# Side-chain swaps in a minibinder against a DUF222 protein

The target was a DUF222 domain-containing protein from Micrococcales.

Target sequence: MTATRQTDRKLLATYLDDHVAGATVGLSRVRRMARAYEGTPVGDVVGPMVDQLDTEREFLITTTKDLGFHVSRYKVVLAAVAERVGRLTPNGRVVRQSPLSALLEVELVRGAVTGKLSGWRTLQQLPGDAVVDRARAAELEEQARRQVDDLTALLERLRPAALTRPRD

Starting binder sequence: MTREEKIAFYTWLLTELIDAYEELTDLKEEVRNDPADGAERRKMKAEVLRQATDLQGITARKIAVAARKLAAV

Folding the sequences together gives this model.
């Protein structure tokens, strides 16, 4: 018993579902940021991440299905999009990007990438009865570490202006 | 708002709404491609597709209003 631990398939399915939902929301956010911040330091950092996160999300989905699970967190993703659409109103005032808005969005992305990094580590450490491409997960862990580092450096560039204003 | 501010706002709003519409299209396609296995899962998939379609309708109506406002600037 102590020499052989086995995968709890119900817990693993839930874990993977949560990460697929997070990857979907995170990809949606980074796509919007890449467009909204085009031509800025934020856009330069998050722009290349769009294809990376898309590929990572596809790997998660493929891994989930190959393990015999179904992707089932669709209602969480639907609710997130519904909330965003509800906030977009044609009768609203002009919404302008601010240094604080940029800082807050980049903070959210880094938090999501950090959680994703933990997911790659978890996949690598599953018992052998879970057939997972561990070499690929290790590659994606290294990619996530670079993404965290890039976002961390970006935050340092954003902080000086985020909660300040020009002198009178 | 000035004319330029209105143009920028409605252009931004249209971009965001169109993006949300496309995200719902992608979600629906992903759900359709997910193999149905059992009555409970088929019911969940049908409900998600219905709700996504309803939300696309809401989004499309917002797009139409924003587009008319932009054209009137």
């Amino acid at each position: 018993m102590t020499a052989t631990r086995q995968t709890d398939r119900k817990l693993l399915a839930t874990y993977l579902d949560d990460h697929v939902a997070g990857a979907t929301v995170g990809l949606s956010r980074v796509r919007r940021m890449a467009r909204a911040y085009e031509g800025t330091p934020v856009g330069d950092v998050v722009g290349p991440m769009v294809d990376q996160l898309d590929t990572e999300r596809e790997f998660l989905i493929t891994t989930t299905k190959d393990l015999g699970f179904h992707v089932s967190r669709y209602k969480v993703v639907l609710a997130a999009v519904a909330e965003r659409v509800g906030r977009l109103t044609p009768n609203g005032r002009v919404v302008r990007q601010s240094p604080l808005s940029a800082l807050l969005e980049v903070e959210l992305v880094r938090g999501a990438v950090t959680g994703k990094l933990s997911g790659w580590r978890t996949l690598q450490q599953l018992p052998g009865d879970a057939v997972v491409d561990r070499a690929r997960a290790a590659e994606l862990e290294e990619q996530a570490r670079r993404q965290v580092d890039d976002l961390t450096a970006l935050l340092e560039r954003l902080r000086p202006a985020a909660l300040t204003r020009p002198r009178d | 708002m000035t004319r330029e501010e209105k143009i920028a706002f409605y252009t931004w709003l249209l971009t965001e709404l169109i993006d949300a519409y496309e995200e719902l299209t992608d979600l629906k396609e992903e759900v359709r491609n997910d193999p149905a296995d059992g009555a409970e899962r088929r019911k969940m998939k049908a409900e998600v597709l219905r709700q996504a379609t309803d939300l696309q309708g809401i989004t499309a109506r917002k797009i139409a209003v924003a587009a008319r406002k932009l054209a009137a600037v």

Nothing here was measured in a lab: every structure was predicted, and each effect was judged from the modelled interface.

## The first helix and the connecting loop

The first mutant combined F9H, D26E and V31I in the binder's first helix. F9 had rested on target G92 and V94, V31 had leaned on target Y74, and D26 had no stable partner. The swaps were predicted to leave an equally good binder, so the starting design remained the baseline, the best design so far. H9 kept only V94, I31 stayed on Y74, and E26 formed a salt bridge with target R31. Small gains and losses may have cancelled.

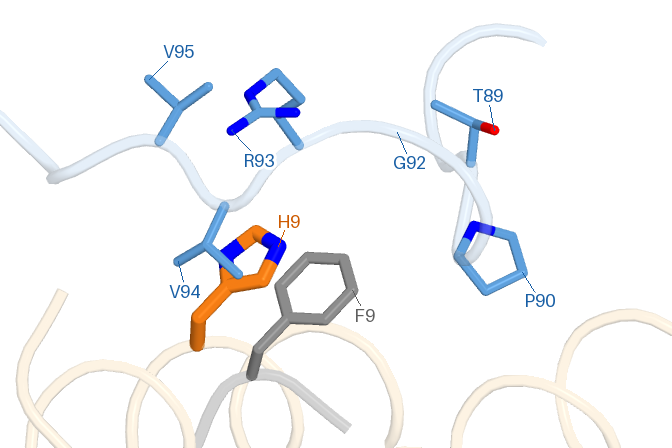
Binder F9H near target G92 and V94, with the old side chain in gray, the new one in orange and target residues in blue. Here and below, any dashes link polar atoms that lie close in one sampled model; the text follows the consensus of the predictions, so the two can differ.

Next came D37F in the binder's loop, where D37 had grazed target H70, with A39Q and K45A at second-helix positions that had no lasting contact. Predicted affinity held steady. F37 settled against target Y74 while binder M44 lost it, so one nonpolar contact may simply have replaced another. Q39 and A45 found no partners.

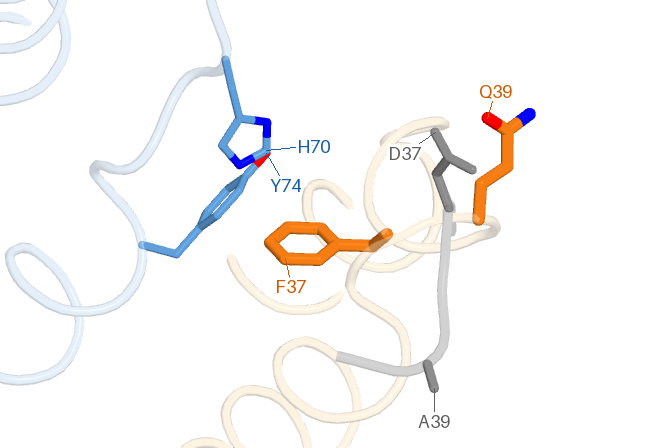
Binder D37F and A39Q with target H70 and Y74, the old binder overlaid on the new pose.

E5R, D37N and R41K changed a binder residue that paired with target R96 and two that lay by target H70. In simulations, this mutant bound about as favorably as the baseline. None of the new side chains held on to the target, which suggested that the original contacts, even E5's salt bridge, contributed little.

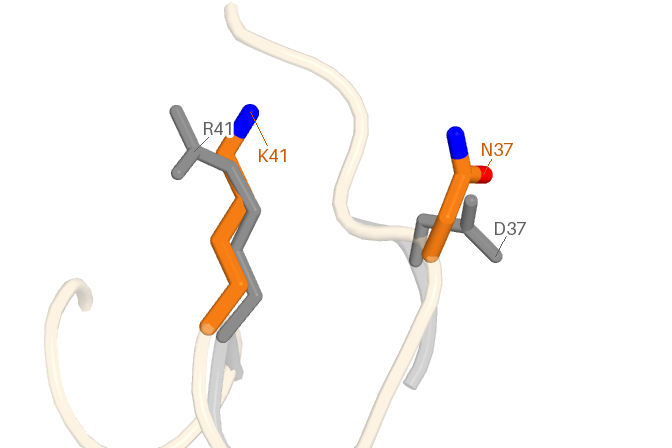
Binder R41K and D37N, the old binder overlaid on the new pose, with no target residue near enough to draw.

## The charged side of the first helix

Binder E16 had lain against target R32 and L88, E30 had formed a salt bridge with target R57, and R41 had touched target H70. With E16I, E30W and R41S applied, binding was presumably reduced. I16 retained only L88, W30 lay on target Y74, and S41 made no stable contact. Since the R41 contact had already appeared dispensable, removing acids from beside target arginines was the likelier cause.

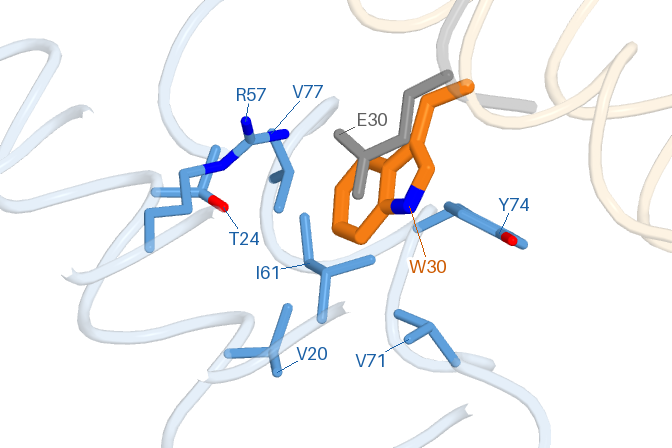
Binder E30W among target R57, I61, Y74 and V77.

E16A and E30L replaced the same glutamates, alongside A20V at a binder position just brushing target V81, R84 and V85. Together they gave a compromised predicted affinity. A16 kept target L88, but V20 and L30 made only glancing contacts. The R57 bridge disappeared, as did binder D19's bridge to target R35 and binder E23's hydrogen bond to target S28. Nonpolar side chains seemed a poor match for this arginine-rich flank.

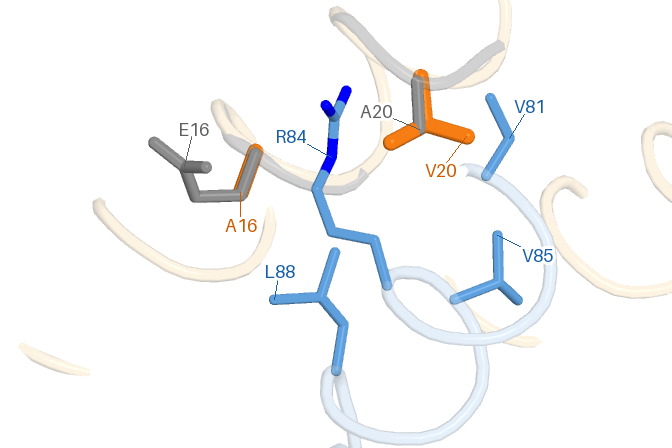
Binder E16A and A20V by target V81, R84, V85 and L88, the old binder overlaid on the new pose.

## The two ends of the contact surface

Another mutant carried L13Y, L27I and R41K. Binder L13 had nestled against target L88, T89 and P90, L27 against Y74 and L78, and R41 against H70. The swaps were expected to leave a weaker binder. Y13 kept its neighbors and added a hydrogen bond to the L88 backbone, and K41 still met H70, but I27 traded its partners for target V77. Isoleucine branches closer to the backbone than leucine and may have fitted less well, though that swap was not isolated.

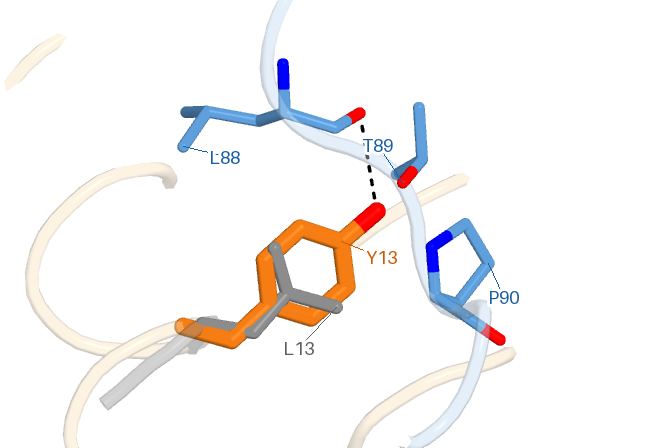
Binder L13Y against target L88, T89 and P90.

Y10R, W12G and M44F altered binder residues that had skimmed target P90, covered L88 and touched Y74, respectively. Computed affinity was essentially unchanged. R10 hydrogen-bonded to the backbone of target P90 and G92, F44 reached both Y74 and K75, and G12 lost contact. Either the tryptophan mattered less than its size suggested, or the gains offset its removal.

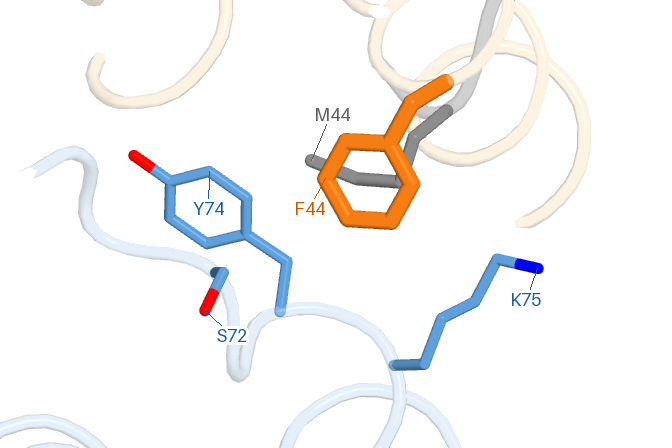
Binder M44F beside target S72, Y74 and K75.

D26E returned with E47D and K69P. Binder D26 had been unpartnered, E47 had hardly reached target K75, and K69 had rested on target P90. The modelled mutant bound as favorably as the baseline. None of the new residues engaged the target, so E26's earlier salt bridge did not recur. Proline disrupts helices, but was perhaps tolerated this close to the chain's end.

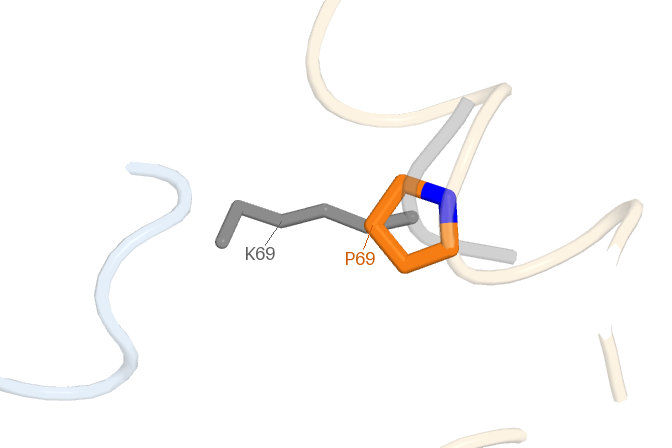
Binder K69P, the old binder overlaid on the new pose, with no target residue within drawing range.

F9M, M44I and V48I exchanged one hydrophobic side chain for another. Binder F9 had contacted target G92 and V94, M44 had met Y74, and V48 had met Y74 and K75. With these applied, binding was presumably enhanced, and the mutant became the baseline. M9 kept V94, I44 moved to target V71, and I48 stayed on Y74. Binder R41 let go of target H70, but loop residues D34 and A36 gained target F69, and D34 hydrogen-bonded to the H70 backbone. Better seating of that loop could explain the gain, although no single swap could be credited.

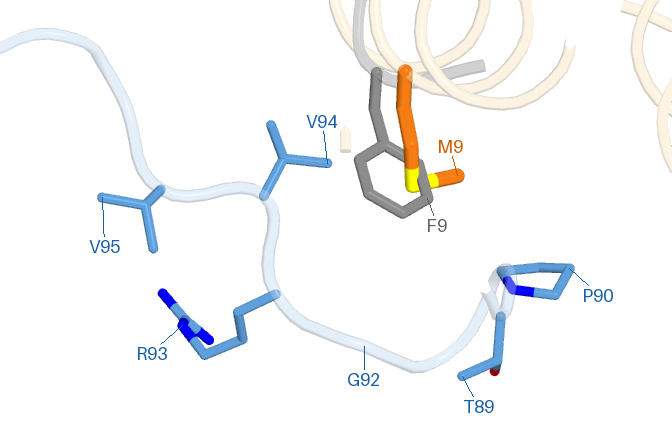
Binder F9M near target P90, G92 and V94.

## The middle of the interface

On this baseline, E30A changed the binder's partner for target R57. It came with A52S, at a site grazing target L78, and A66G, at one with no stable contact. The swaps were predicted to leave a weaker binder. A30, S52 and G66 only brushed target Y74, L78 and P90, respectively. Loss of the salt bridge was again a plausible cause, this time with E16 intact, though serine and glycine also favor helices less than alanine does.

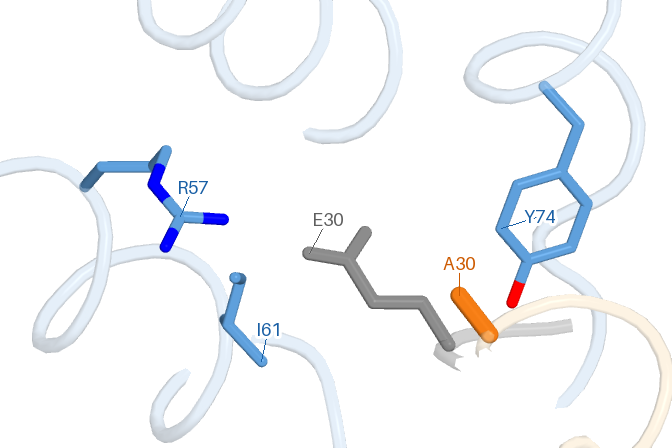
Binder E30A with target R57, I61 and Y74.

The next mutant carried D19S, A20L and A36S. Binder D19 had paired with target R35, A20 had sat lightly over V81, R84 and V85, and A36 had touched F69. Predicted affinity declined. S19 lost its partner, S36 kept F69, and L20 pressed more fully on the residues alanine had skimmed. The extra packing apparently could not repay the lost charge pair, or was itself a form of crowding.

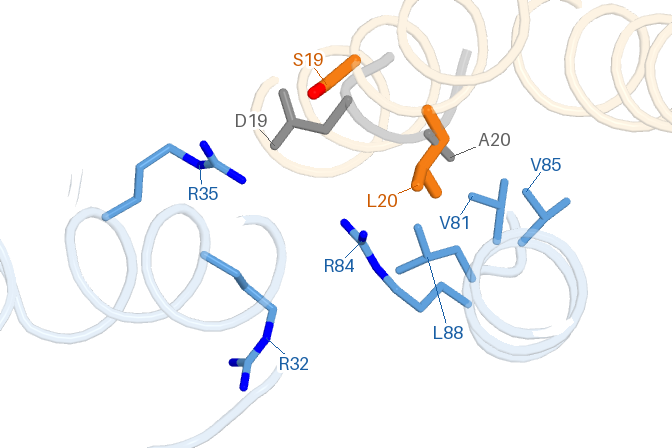
Binder A20L and D19S facing target R32, R35, R84 and V85.

L24F, V31F and A52I enlarged binder residues that had rested on target V81, leaned on Y74 and grazed L78, respectively. In simulations, the mutant bound far less favorably than the baseline. F24 added target V85 and F31 added V77, while I52 still hardly reached L78. However, binder L55 lost V81 and V85, and D34 lost its hydrogen bond to the target H70 backbone. The added bulk probably displaced neighbors that had fitted well.

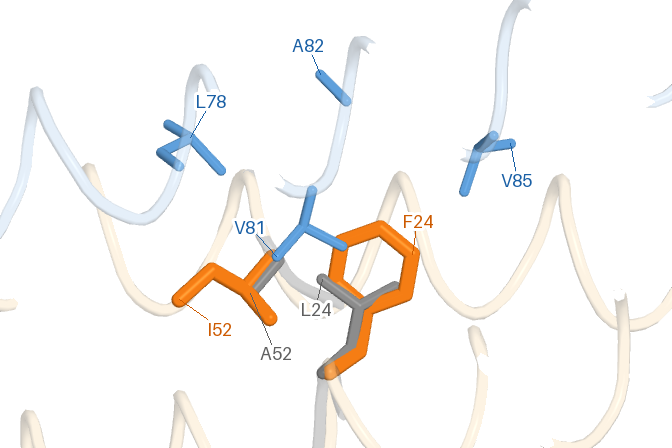
Binder L24F and A52I along target L78, V81, A82 and V85, the old binder overlaid on the new pose.

## The rim and the hydrophobic strip

A8D and E40D changed binder positions with no lasting target contact, while L17T changed one lying on target L88. These swaps gave an improved predicted affinity and were carried into a new baseline. D8 formed a salt bridge with target R96, T17 still met L88, and D40 stayed free. Binder K62 also gained packing against target V85, while M9 lost V94 and K69 lost P90. The new charge pair was a possible explanation, but a tentative one, since removing E5's bridge to the same arginine had seemed to cost little.

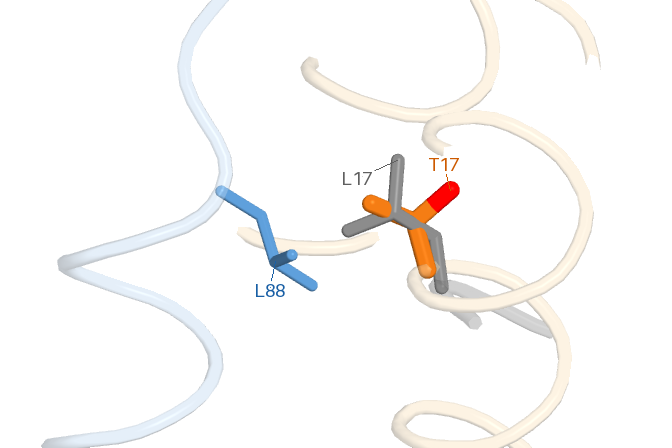
Binder L17T next to target L88.

V31W and I48V replaced binder residues that both touched target Y74, and V65W filled a position then without a stable partner. The mutant was predicted to be a much weaker binder. W31 and V48 still met Y74, and W65 reached target P90. Yet binder L27 lost Y74 and V77, and D34 lost its hydrogen bond to Y74. Valine at 48 had served in the starting design, so crowding by W31 seemed a likelier culprit, echoing the mutant with F31.

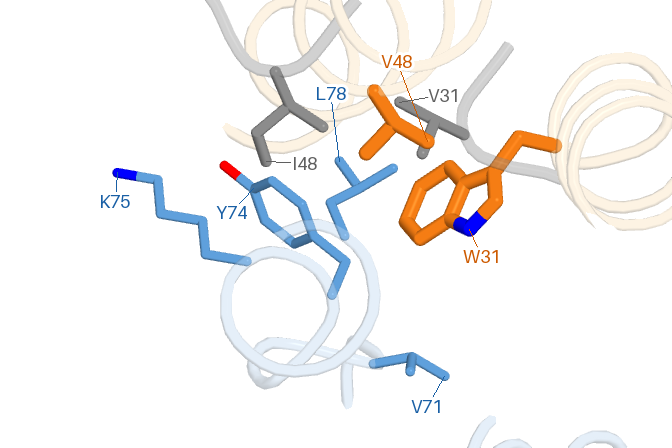
Binder I48V and V31W around target V71, Y74, K75 and L78.

A20R, L55I and T59N all faced the same target patch. Binder A20 had skimmed V81, R84 and V85, L55 had packed against V81, A82 and V85, and T59 had brushed V85. Computed affinity fell sharply. No reliable bound arrangement emerged, so the new contacts could not be read. A long, positive side chain beside target R84 may have brought both crowding and repulsion, and isoleucine may have fitted poorly at 55.

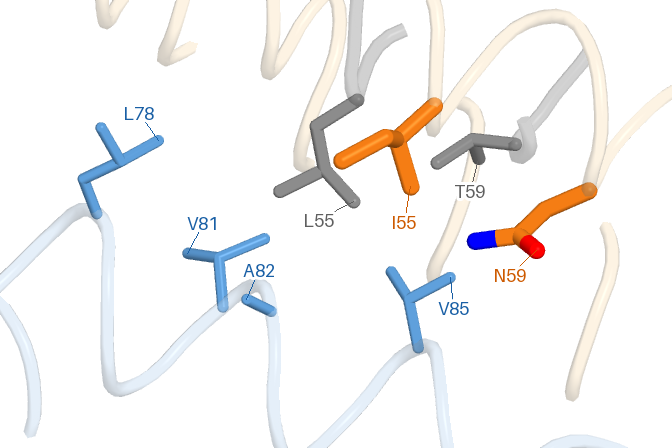
Binder L55I and T59N near target V81, A82 and V85, the mutant overlaid on the baseline's pose.

L13A, L27I and L55Y replaced binder leucines that had covered target L88, T89 and P90; Y74, V77 and L78; and V81, A82 and V85, respectively. In the modelled complex, this mutant bound much less favorably than the baseline. A13 merely grazed target V94, I27 again lost Y74, and Y55 kept only A82. Binder T17 also lost L88. New contacts from binder K69 to target P90 and N91 apparently could not make up for thinner packing all along the strip.

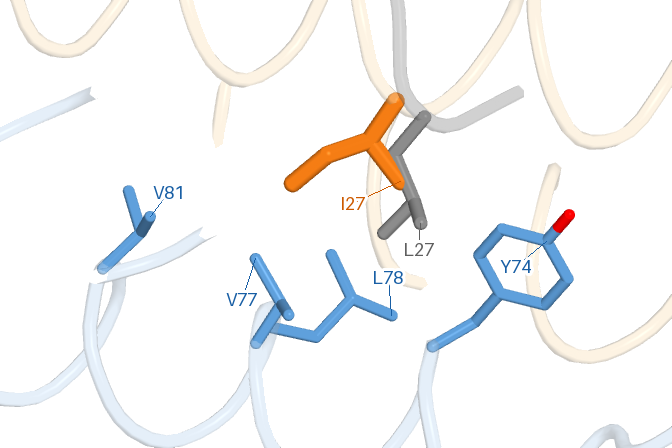
Binder L27I by target Y74, V77, L78 and V81.

## What this target wants from a binder

The best design carried F9M, M44I and V48I together with A8D, L17T and E40D. It was predicted to bind far better than the start, with a confidently modelled interface.

Final binder sequence: MTREEKIDMYTWLLTETIDAYEELTDLKEEVRNDPADGADRRKIKAEILRQATDLQGITARKIAVAARKLAAV

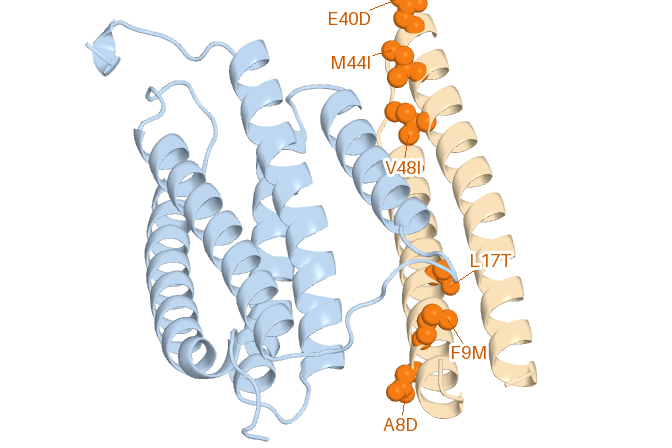
The whole final complex, with the target in pale blue, the binder in pale orange and side chains changed from the start as orange spheres.

The predictions favored medium-sized aliphatic side chains along the target's hydrophobic strip: binder L13 on target L88 to P90, L24 and L55 around V81, L27 on Y74, V77 and L78, V31 and I48 on Y74, and I44 on V71. At one end, the binder loop lay against target F69 and H70, with D34 hydrogen-bonded to Y74. Toward the other, binder K62 hydrogen-bonded to the backbone of target V85 and L88.

They also favored acids opposite the target's arginines: binder D8 with R96, E16 with R32, D19 with R35, E23 with R84 and E30 with R57. The case for E30 was the most consistent, as every mutant lacking it was predicted to bind more weakly.

Because swaps always came in groups, the warnings applied to combinations. The predictions disfavored mutants that removed the acids at binder positions 16, 19 or 30, replaced A20 or A52, put aromatic rings at 24 or 31, or changed the leucines at 13, 27 or 55. Peripheral positions such as 26, 37 and 69 appeared more forgiving. A larger side chain often gained contacts of its own while its neighbors lost theirs, so each swap had to be judged across the whole interface.